The target is UPF0223 protein YktA from Bacillus subtilis.

Target sequence: MEYQYPMNEDWTTEEAVDVIAFFQQVELAYEKGADREELLKAYRRFKEIVPGKAEEKKLCGEFEEQSTYSPYRTVKQARESDHAKIKM

Starting nanobody (VHH) sequence: QWQLVESGGGLVQAGGSLRLSCTASGFSVGDVVMGWYRQTAGNEREWVAFILKSGATIYADSVKGRFTISRDNAKNTVYLQMNSLKPEDTAVYYCAALQFRGGGVPIYWGQGTPVTVSS

Predicted complex (target, then binder):
């Protein structure tokens, strides 16, 4: 039940806000469109906070299950697009 | 003005449950990211859970599987259902609204509601 050495496993307040900022950009991309540079910046910060592939996949999967919005597809489109605005 | 009022805190035995409520005024809870934070004596506030505009939820690992954040837009209220409570959950719990815009993310806080979990 108890974490092995778990005292600092949770995100700081700043880190949690930055994770949420990334998911807000994904929501925006599906709704009204997101600025490409801001979305990619938020994603880069998200990856600093969640560097492990397994944890990113789990967190983004849980978000997609609940929202129907795909962080993976959104980031992929932002990377591949020439447009300043990403609209999913 | 944006205001948040928490309620539902109290004393409960380990293994028990509590439901916290947070009623907002000045804005709709469905239009912003809402969350719960907690603070123990001598420590900084730590996040517990968020609910996003889409309804998606994110939890701190320490509470995942035990706590559930939800909202009722008609009552303009956000809830934190806390199950399987442990003494380390003892804290003052704060409702928060995160306003994403304008070159920052201002956080609006309630006054807090204390929760004590006895062993």
């Amino acid at each position: 039940m108890e974490y092995q050495y778990p005292m600092n496993e949770d995100w700081t307040t700043e880190e949690a806000v930055d994770v949420i900022a990334f998911f807000q950009q994904v929501e925006l991309a599906y709704e009204k469109g997101a600025d490409r540079e801001e979305l990619l910046k938020a994603y880069r910060r998200f990856k600093e906070i969640v560097p492990g592939k397994a944890e990113e996949k789990k967190l983004c999967g849980e978000f997609e299950e609940q929202s129907t919005y795909s962080p993976y597809r959104t980031v992929k489109q932002a990377r591949e697009s020439d447009h300043a605005k990403i609209k999913m | 003005q944006w205001q948040l009022v928490e309620s539902g805190g109290g004393l409960v035995q380990a293994g028990g449950s509590l439901r916290l409520s947070c009623t907002a005024s000045g804005f709709s809870v469905g239009d912003v990211v809402m969350g719960w934070y907690r603070q123990t004596a001598g420590n900084e506030r730590e996040w517990v859970a968020f609910i996003l505009k889409s309804g998606a939820t994110i939890y701190a690992d320490s509470v995942k599987g035990r706590f559930t954040i939800s909202r009722d837009n008609a009552k303009n209220t956000v809830y934190l259902q806390m199950n399987s409570l442990k003494p380390e959950d003892t804290a003052v719990y704060y409702c928060a609204a995160l306003q994403f815009r304008g070159g920052g993310v201002p956080i609006y806080w309630g006054q807090g509601t204390p929760v004590t979990v006895s062993s």

Every structure and outcome here reflects how a prediction model saw the interface, and none was measured in a lab.

## Mutant 1: L98F

L98F, in the binder's CDR3 (numbering runs sequentially along each chain), was predicted to bind worse than the starting design. Leu98 had only grazed target Val17, and the larger ring packed against it. Elsewhere, though, the binder gained one hydrogen bond while losing those its backbone made to target Asp10, Thr13 and Glu27. Fitting the ring may have shifted the rest of the interface, and Leu98 stayed.

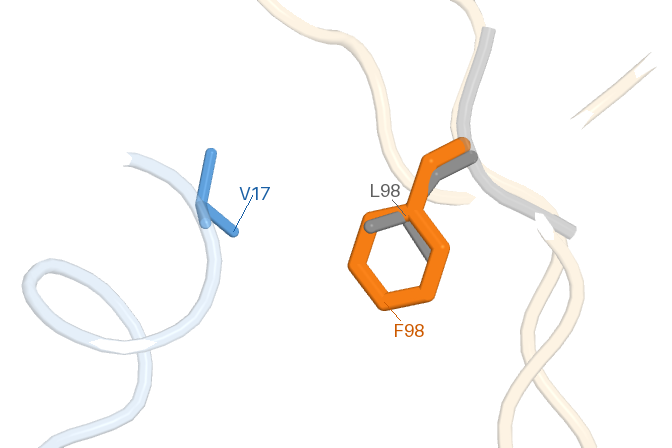
L98F beside target Val17, with the old side chain in gray, the new one in orange and the target in blue. The close-ups each come from a single predicted structure, whose polar contacts are dashed; the description keeps to bonds found in a majority of the models.

## Mutant 2: T57S

The CDR2 substitution T57S was predicted to be tolerated, but brought no gain and was not kept. Thr57 had hydrogen-bonded to target Gln66 through both its backbone and its side chain. Serine kept the backbone bond and added another to target Gln4. New packing elsewhere came with lost hydrogen bonds, and the changes apparently balanced out.

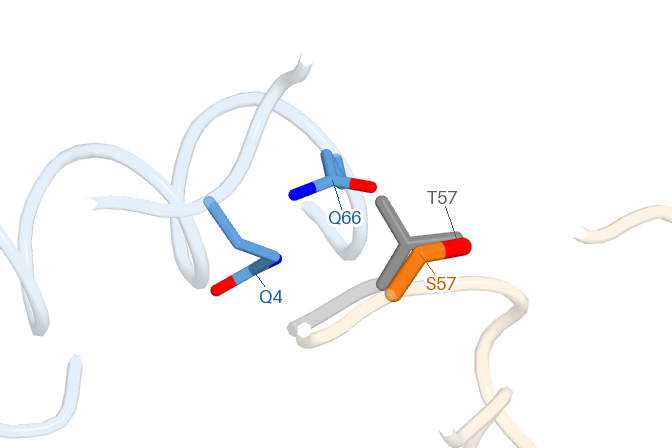
T57S with target Gln4 and Gln66.

## Mutant 3: F100Y

Predicted affinity was about the same with F100Y in CDR3. Both rings lay against target Val17, Ile20, Ala21 and Gln24, a mostly nonpolar stretch of helix. The tyrosine hydroxyl added a hydrogen bond to the backbone of Val17, but such a bond often does little more than replace one to water. The starting design remained the best so far.

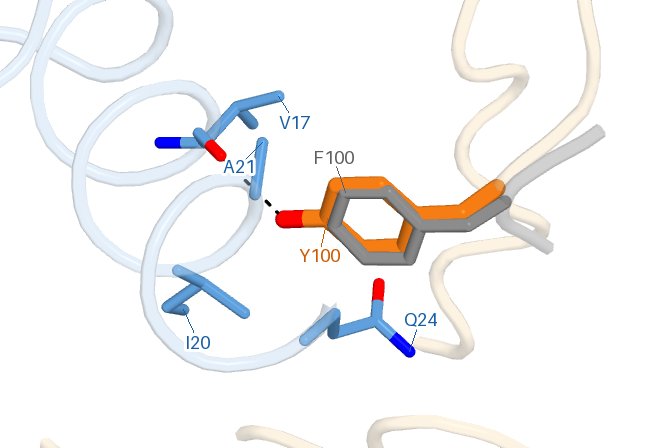
F100Y with target Val17, Ile20, Ala21 and Gln24.

## Mutant 4: A56S

A56S, in CDR2, was predicted to be severely damaging and was dropped. The methyl group of Ala56 had rested on target Phe63, whereas the serine mutant could not be placed on the target with any confidence. A hydroxyl may be unwelcome against that aromatic ring, although there were no reliable new contacts to confirm this.

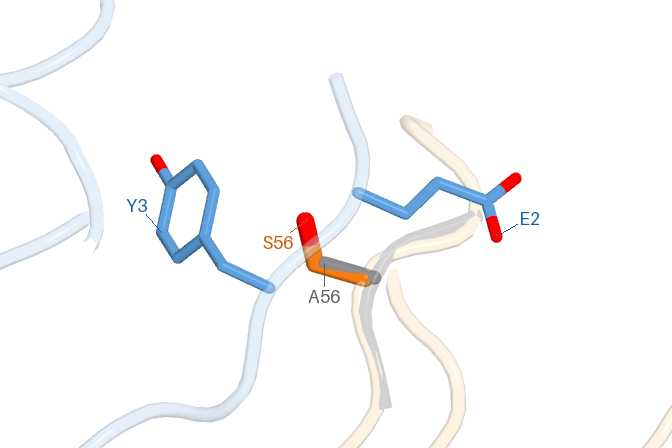
A56S, with the old binder laid onto the new pose and target Glu2 and Tyr3 drawn.

## Mutant 5: I58W

With I58W in CDR2, the nanobody was predicted to bind more weakly. Ile58 had sat among target Trp11, Ile20 and Phe23. Tryptophan left Trp11 and reached out to target Leu59, Glu62 and Phe63, while binder Trp47 lost its hydrogen bond to the Trp11 backbone and binder Leu52 came off Phe23. The bulky indole may have won its contacts at its neighbors' expense, and it was not kept.

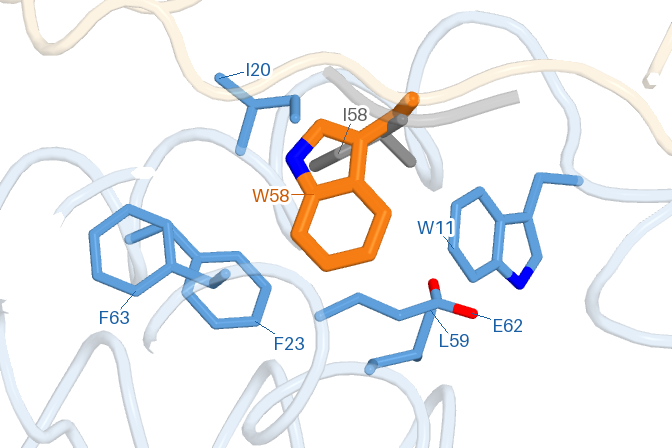
I58W among target Trp11, Ile20, Phe23, Leu59, Glu62 and Phe63.

## Mutant 6: A56V

A56V left predicted binding essentially unchanged and was not carried forward. Valine preserved alanine's contact with target Phe63 and also touched Gln66 and Ser67, though binder Leu52 lost its packing on target Phe23 and Phe63. Taken with the serine result, this suggested that position 56 accepts a little extra bulk more readily than polarity.

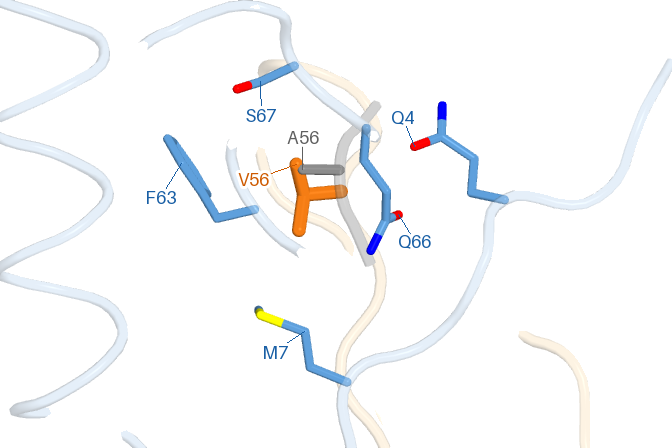
A56V with target Gln4, Met7, Phe63, Gln66 and Ser67.

## Mutant 7: T57Q

T57Q was predicted to destabilize the complex, so Thr57 stayed. Glutamine held the backbone hydrogen bond to target Gln66 but lost the side-chain one. That loss alone is a weak explanation, because serine had given up the same bond without a penalty. Perhaps a short side chain fits better here, or serine's added bond to target Gln4 made up the difference.

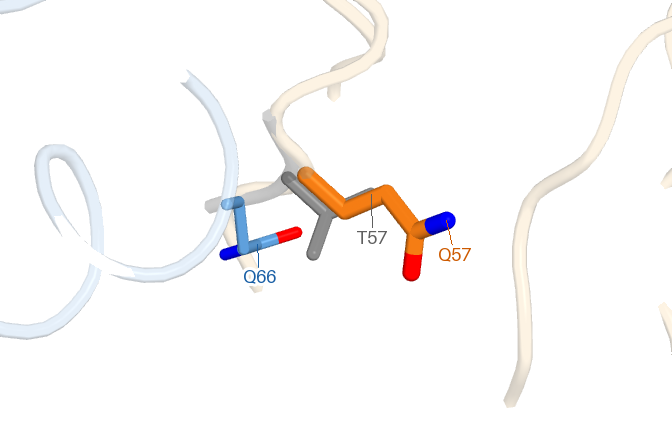
T57Q beside target Gln66.

## Mutant 8: L52T

Predicted affinity was far lower for L52T in CDR2, which was discarded. Leu52 had packed against target Phe23, Glu27 and Phe63, and with threonine no dependable binding arrangement emerged. Being shorter and partly polar, threonine probably could not cover the two aromatic rings as leucine had.

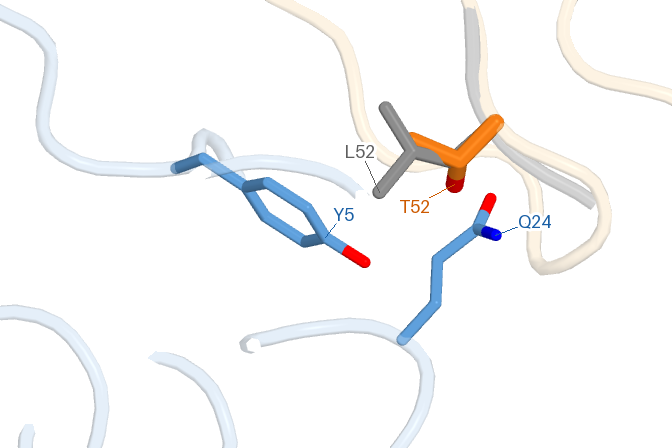
L52T, with the old binder overlaid on the new pose and target Tyr5 and Gln24 drawn.

## Mutant 9: K53R

The CDR2 mutant K53R was predicted to bind more tightly and became the best design so far. Lys53 had merely brushed target Gln24 and Glu27, whereas arginine formed a salt bridge with target Glu31. Binder Leu52 also picked up target Ile20. Since the charge was unchanged, the benefit likely came from arginine's longer reach and its broad guanidinium group, which pairs well with a carboxylate.

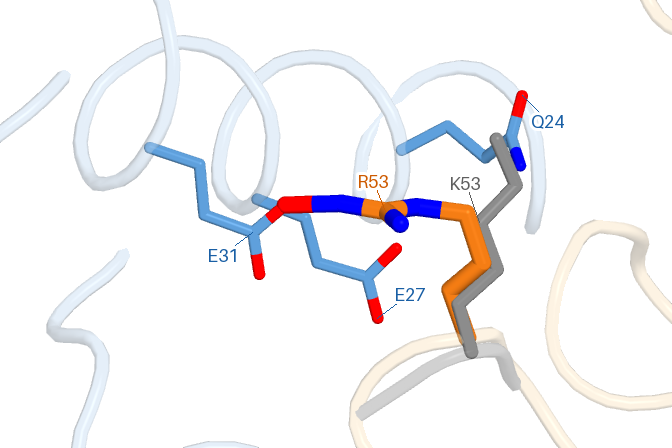
K53R with target Gln24, Glu27 and Glu31.

## Mutant 10: L52K

Added to the K53R design, L52K was predicted to bind far worse and was rejected. Leucine had been in contact with target Ile20, Phe23, Glu27 and Phe63, but lysine left the binder's placement uncertain. Even with Glu27 nearby, putting a charge into this largely hydrophobic patch was probably too costly.

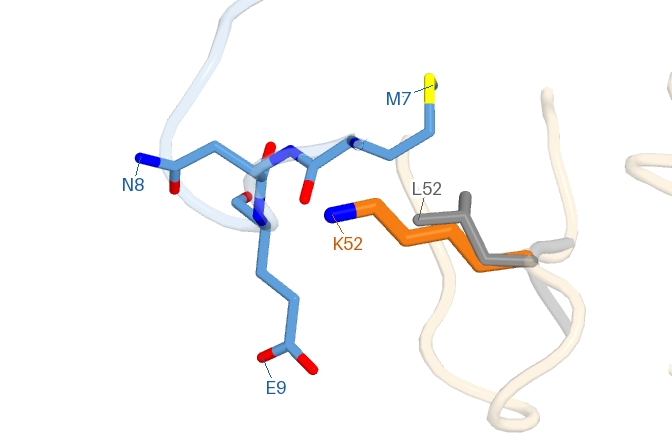
L52K, with the old binder superimposed on the new pose and target Met7, Asn8 and Glu9 drawn.

## Mutant 11: R53Y

R53Y lowered predicted affinity, and Arg53 was retained. Tyrosine still reached target Glu31 and packed against it, but a neutral ring cannot form a salt bridge. The value of position 53 therefore seemed to lie in pairing charges, which simple contact did not replace.

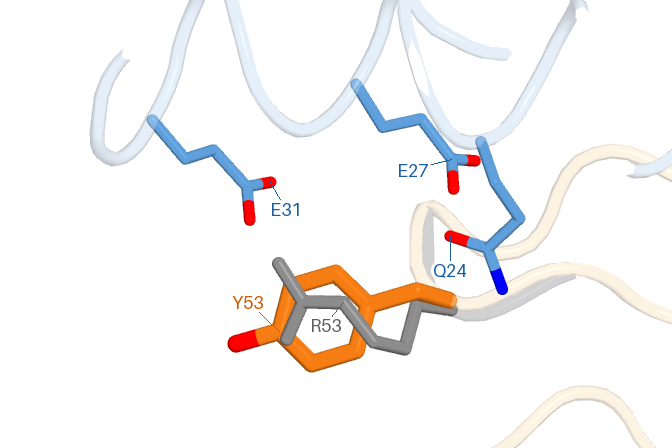
R53Y with target Gln24, Glu27 and Glu31.

## Mutant 12: I58F

I58F was predicted to be advantageous, making K53R/I58F the best design so far. In the K53R design, Ile58 had touched target Trp11 and Phe23. Phenylalanine settled against Ile20, Phe23 and Phe63, while binder Leu52 let go of Phe63. Binder Trp47 gained a backbone hydrogen bond to target Thr13, and binder Leu98 packed against target Val17.

Unlike tryptophan in the earlier mutant, phenylalanine spared the bond between binder Trp47 and target Trp11. A single ring may be large enough to join this aromatic cluster without disrupting it.

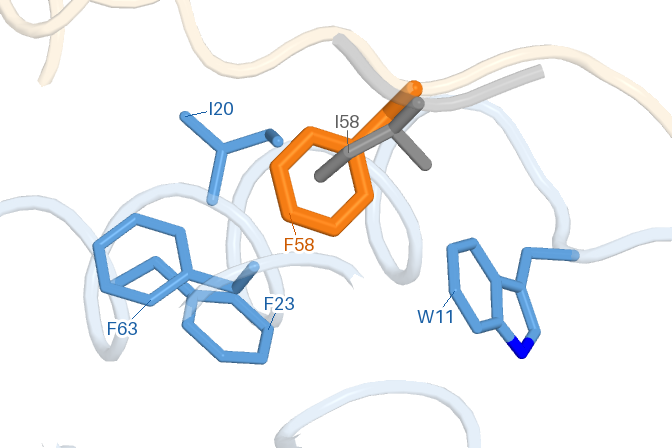
I58F among target Trp11, Ile20, Phe23 and Phe63.

## Mutant 13: R53K

Restoring lysine with R53K was predicted to destabilize the K53R/I58F complex greatly, so arginine stayed. The salt bridge disappeared, leaving Lys53 only glancing contact with target Gln24, Glu27 and Glu31. Binder Phe58 also lost target Ile20, and binder Trp47 lost its bond to target Thr13. The bridge may thus have helped to seat other parts of the interface.

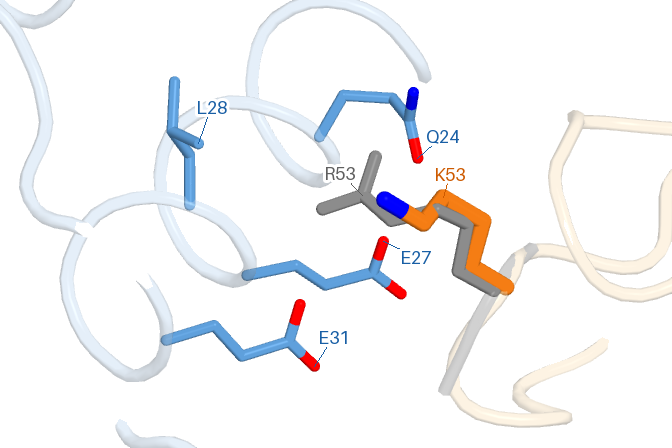
R53K with target Gln24, Glu27, Leu28 and Glu31.

## Mutant 14: Q99E

Q99E, in CDR3, was predicted to bind better, and K53R/I58F/Q99E became the best design so far. Neither glutamine nor glutamate made lasting contact with the target. The only new contact brought binder Asp61 against target Glu9, a pairing of like charges. The contacts do not explain this gain, although an indirect effect on the loop's shape is possible.

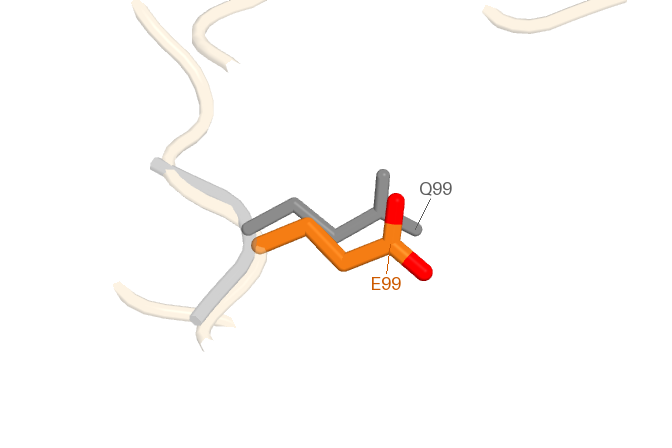
Q99E, with no target residue close enough to be drawn.

## Mutant 15: L52F

L52F was predicted to bind much more weakly and was set aside. Phenylalanine kept leucine's contacts with target Ile20, Phe23 and Glu27 and added Phe63. However, binder Trp47 lost its hydrogen bonds to target Trp11 and Thr13, binder Phe50 came off target Ala16, and binder Arg53 ended up near the like charge of target Lys32. The ring may have wedged the surfaces out of alignment, suggesting that shape matters here as well as hydrophobicity.

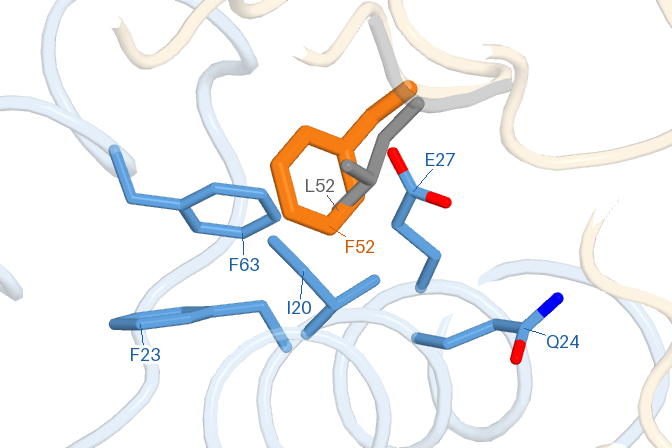
L52F with target Ile20, Phe23, Gln24, Glu27 and Phe63.

## Mutant 16: R53K

Tried again with Glu99 present, R53K was predicted to be tolerated, with no real change either way. This time lysine kept the salt bridge to target Glu31, for reasons the contacts do not reveal. Across the variants at position 53, the outcome seemed to follow whether that bridge formed. Arginine, which had made it more consistently, remained in place.

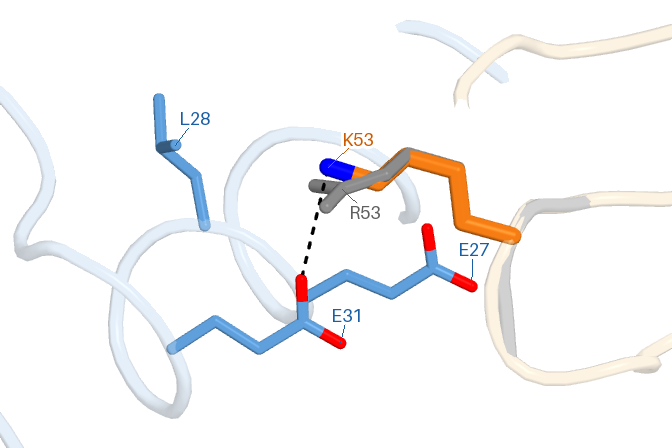
R53K with target Glu27, Leu28 and Glu31.

## What the predictions favor

The best design overall was K53R/I58F/Q99E. It was predicted to bind far better than the starting nanobody, and its interface was modelled with confidence.

Final sequence: QWQLVESGGGLVQAGGSLRLSCTASGFSVGDVVMGWYRQTAGNEREWVAFILRSGATFYADSVKGRFTISRDNAKNTVYLQMNSLKPEDTAVYYCAALEFRGGGVPIYWGQGTPVTVSS

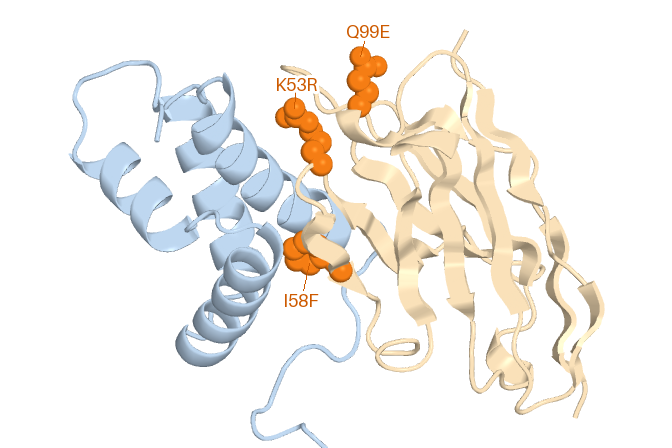
The final complex, with the target in pale blue, the binder in pale orange and the side chains of K53R/I58F/Q99E as orange spheres.

Against YktA, the predictions favor a binder whose CDR2 covers the hydrophobic patch of target Ile20, Phe23 and Phe63 with closely fitted side chains. That means leucine at 52, phenylalanine at 58 and a small nonpolar residue, alanine or valine, at 56. Around the patch, they favor a positive charge at 53 that reaches target Glu31, most dependably arginine, and threonine or serine at 57 beside target Gln66. Glutamate at 99 is also favored, without an evident contact to account for it.

In CDR3, phenylalanine or tyrosine at 100 covers the target helix from Val17 to Gln24, while binder Leu98 and Val105 also meet Val17. Binder Ser54 hydrogen-bonds to target Glu27, and binder Tyr37, Trp47 and Phe50 together cover target Trp11, Thr13, Ala16 and Ile20, though these four binder positions were never varied.

The predictions argue against polar or charged residues at 52, serine at 56, glutamine at 57 and losing the salt bridge at 53. They also disfavor oversized rings: phenylalanine at 52 or 98 and tryptophan at 58 each added local packing, but came with lost hydrogen bonds elsewhere and lower predicted affinity.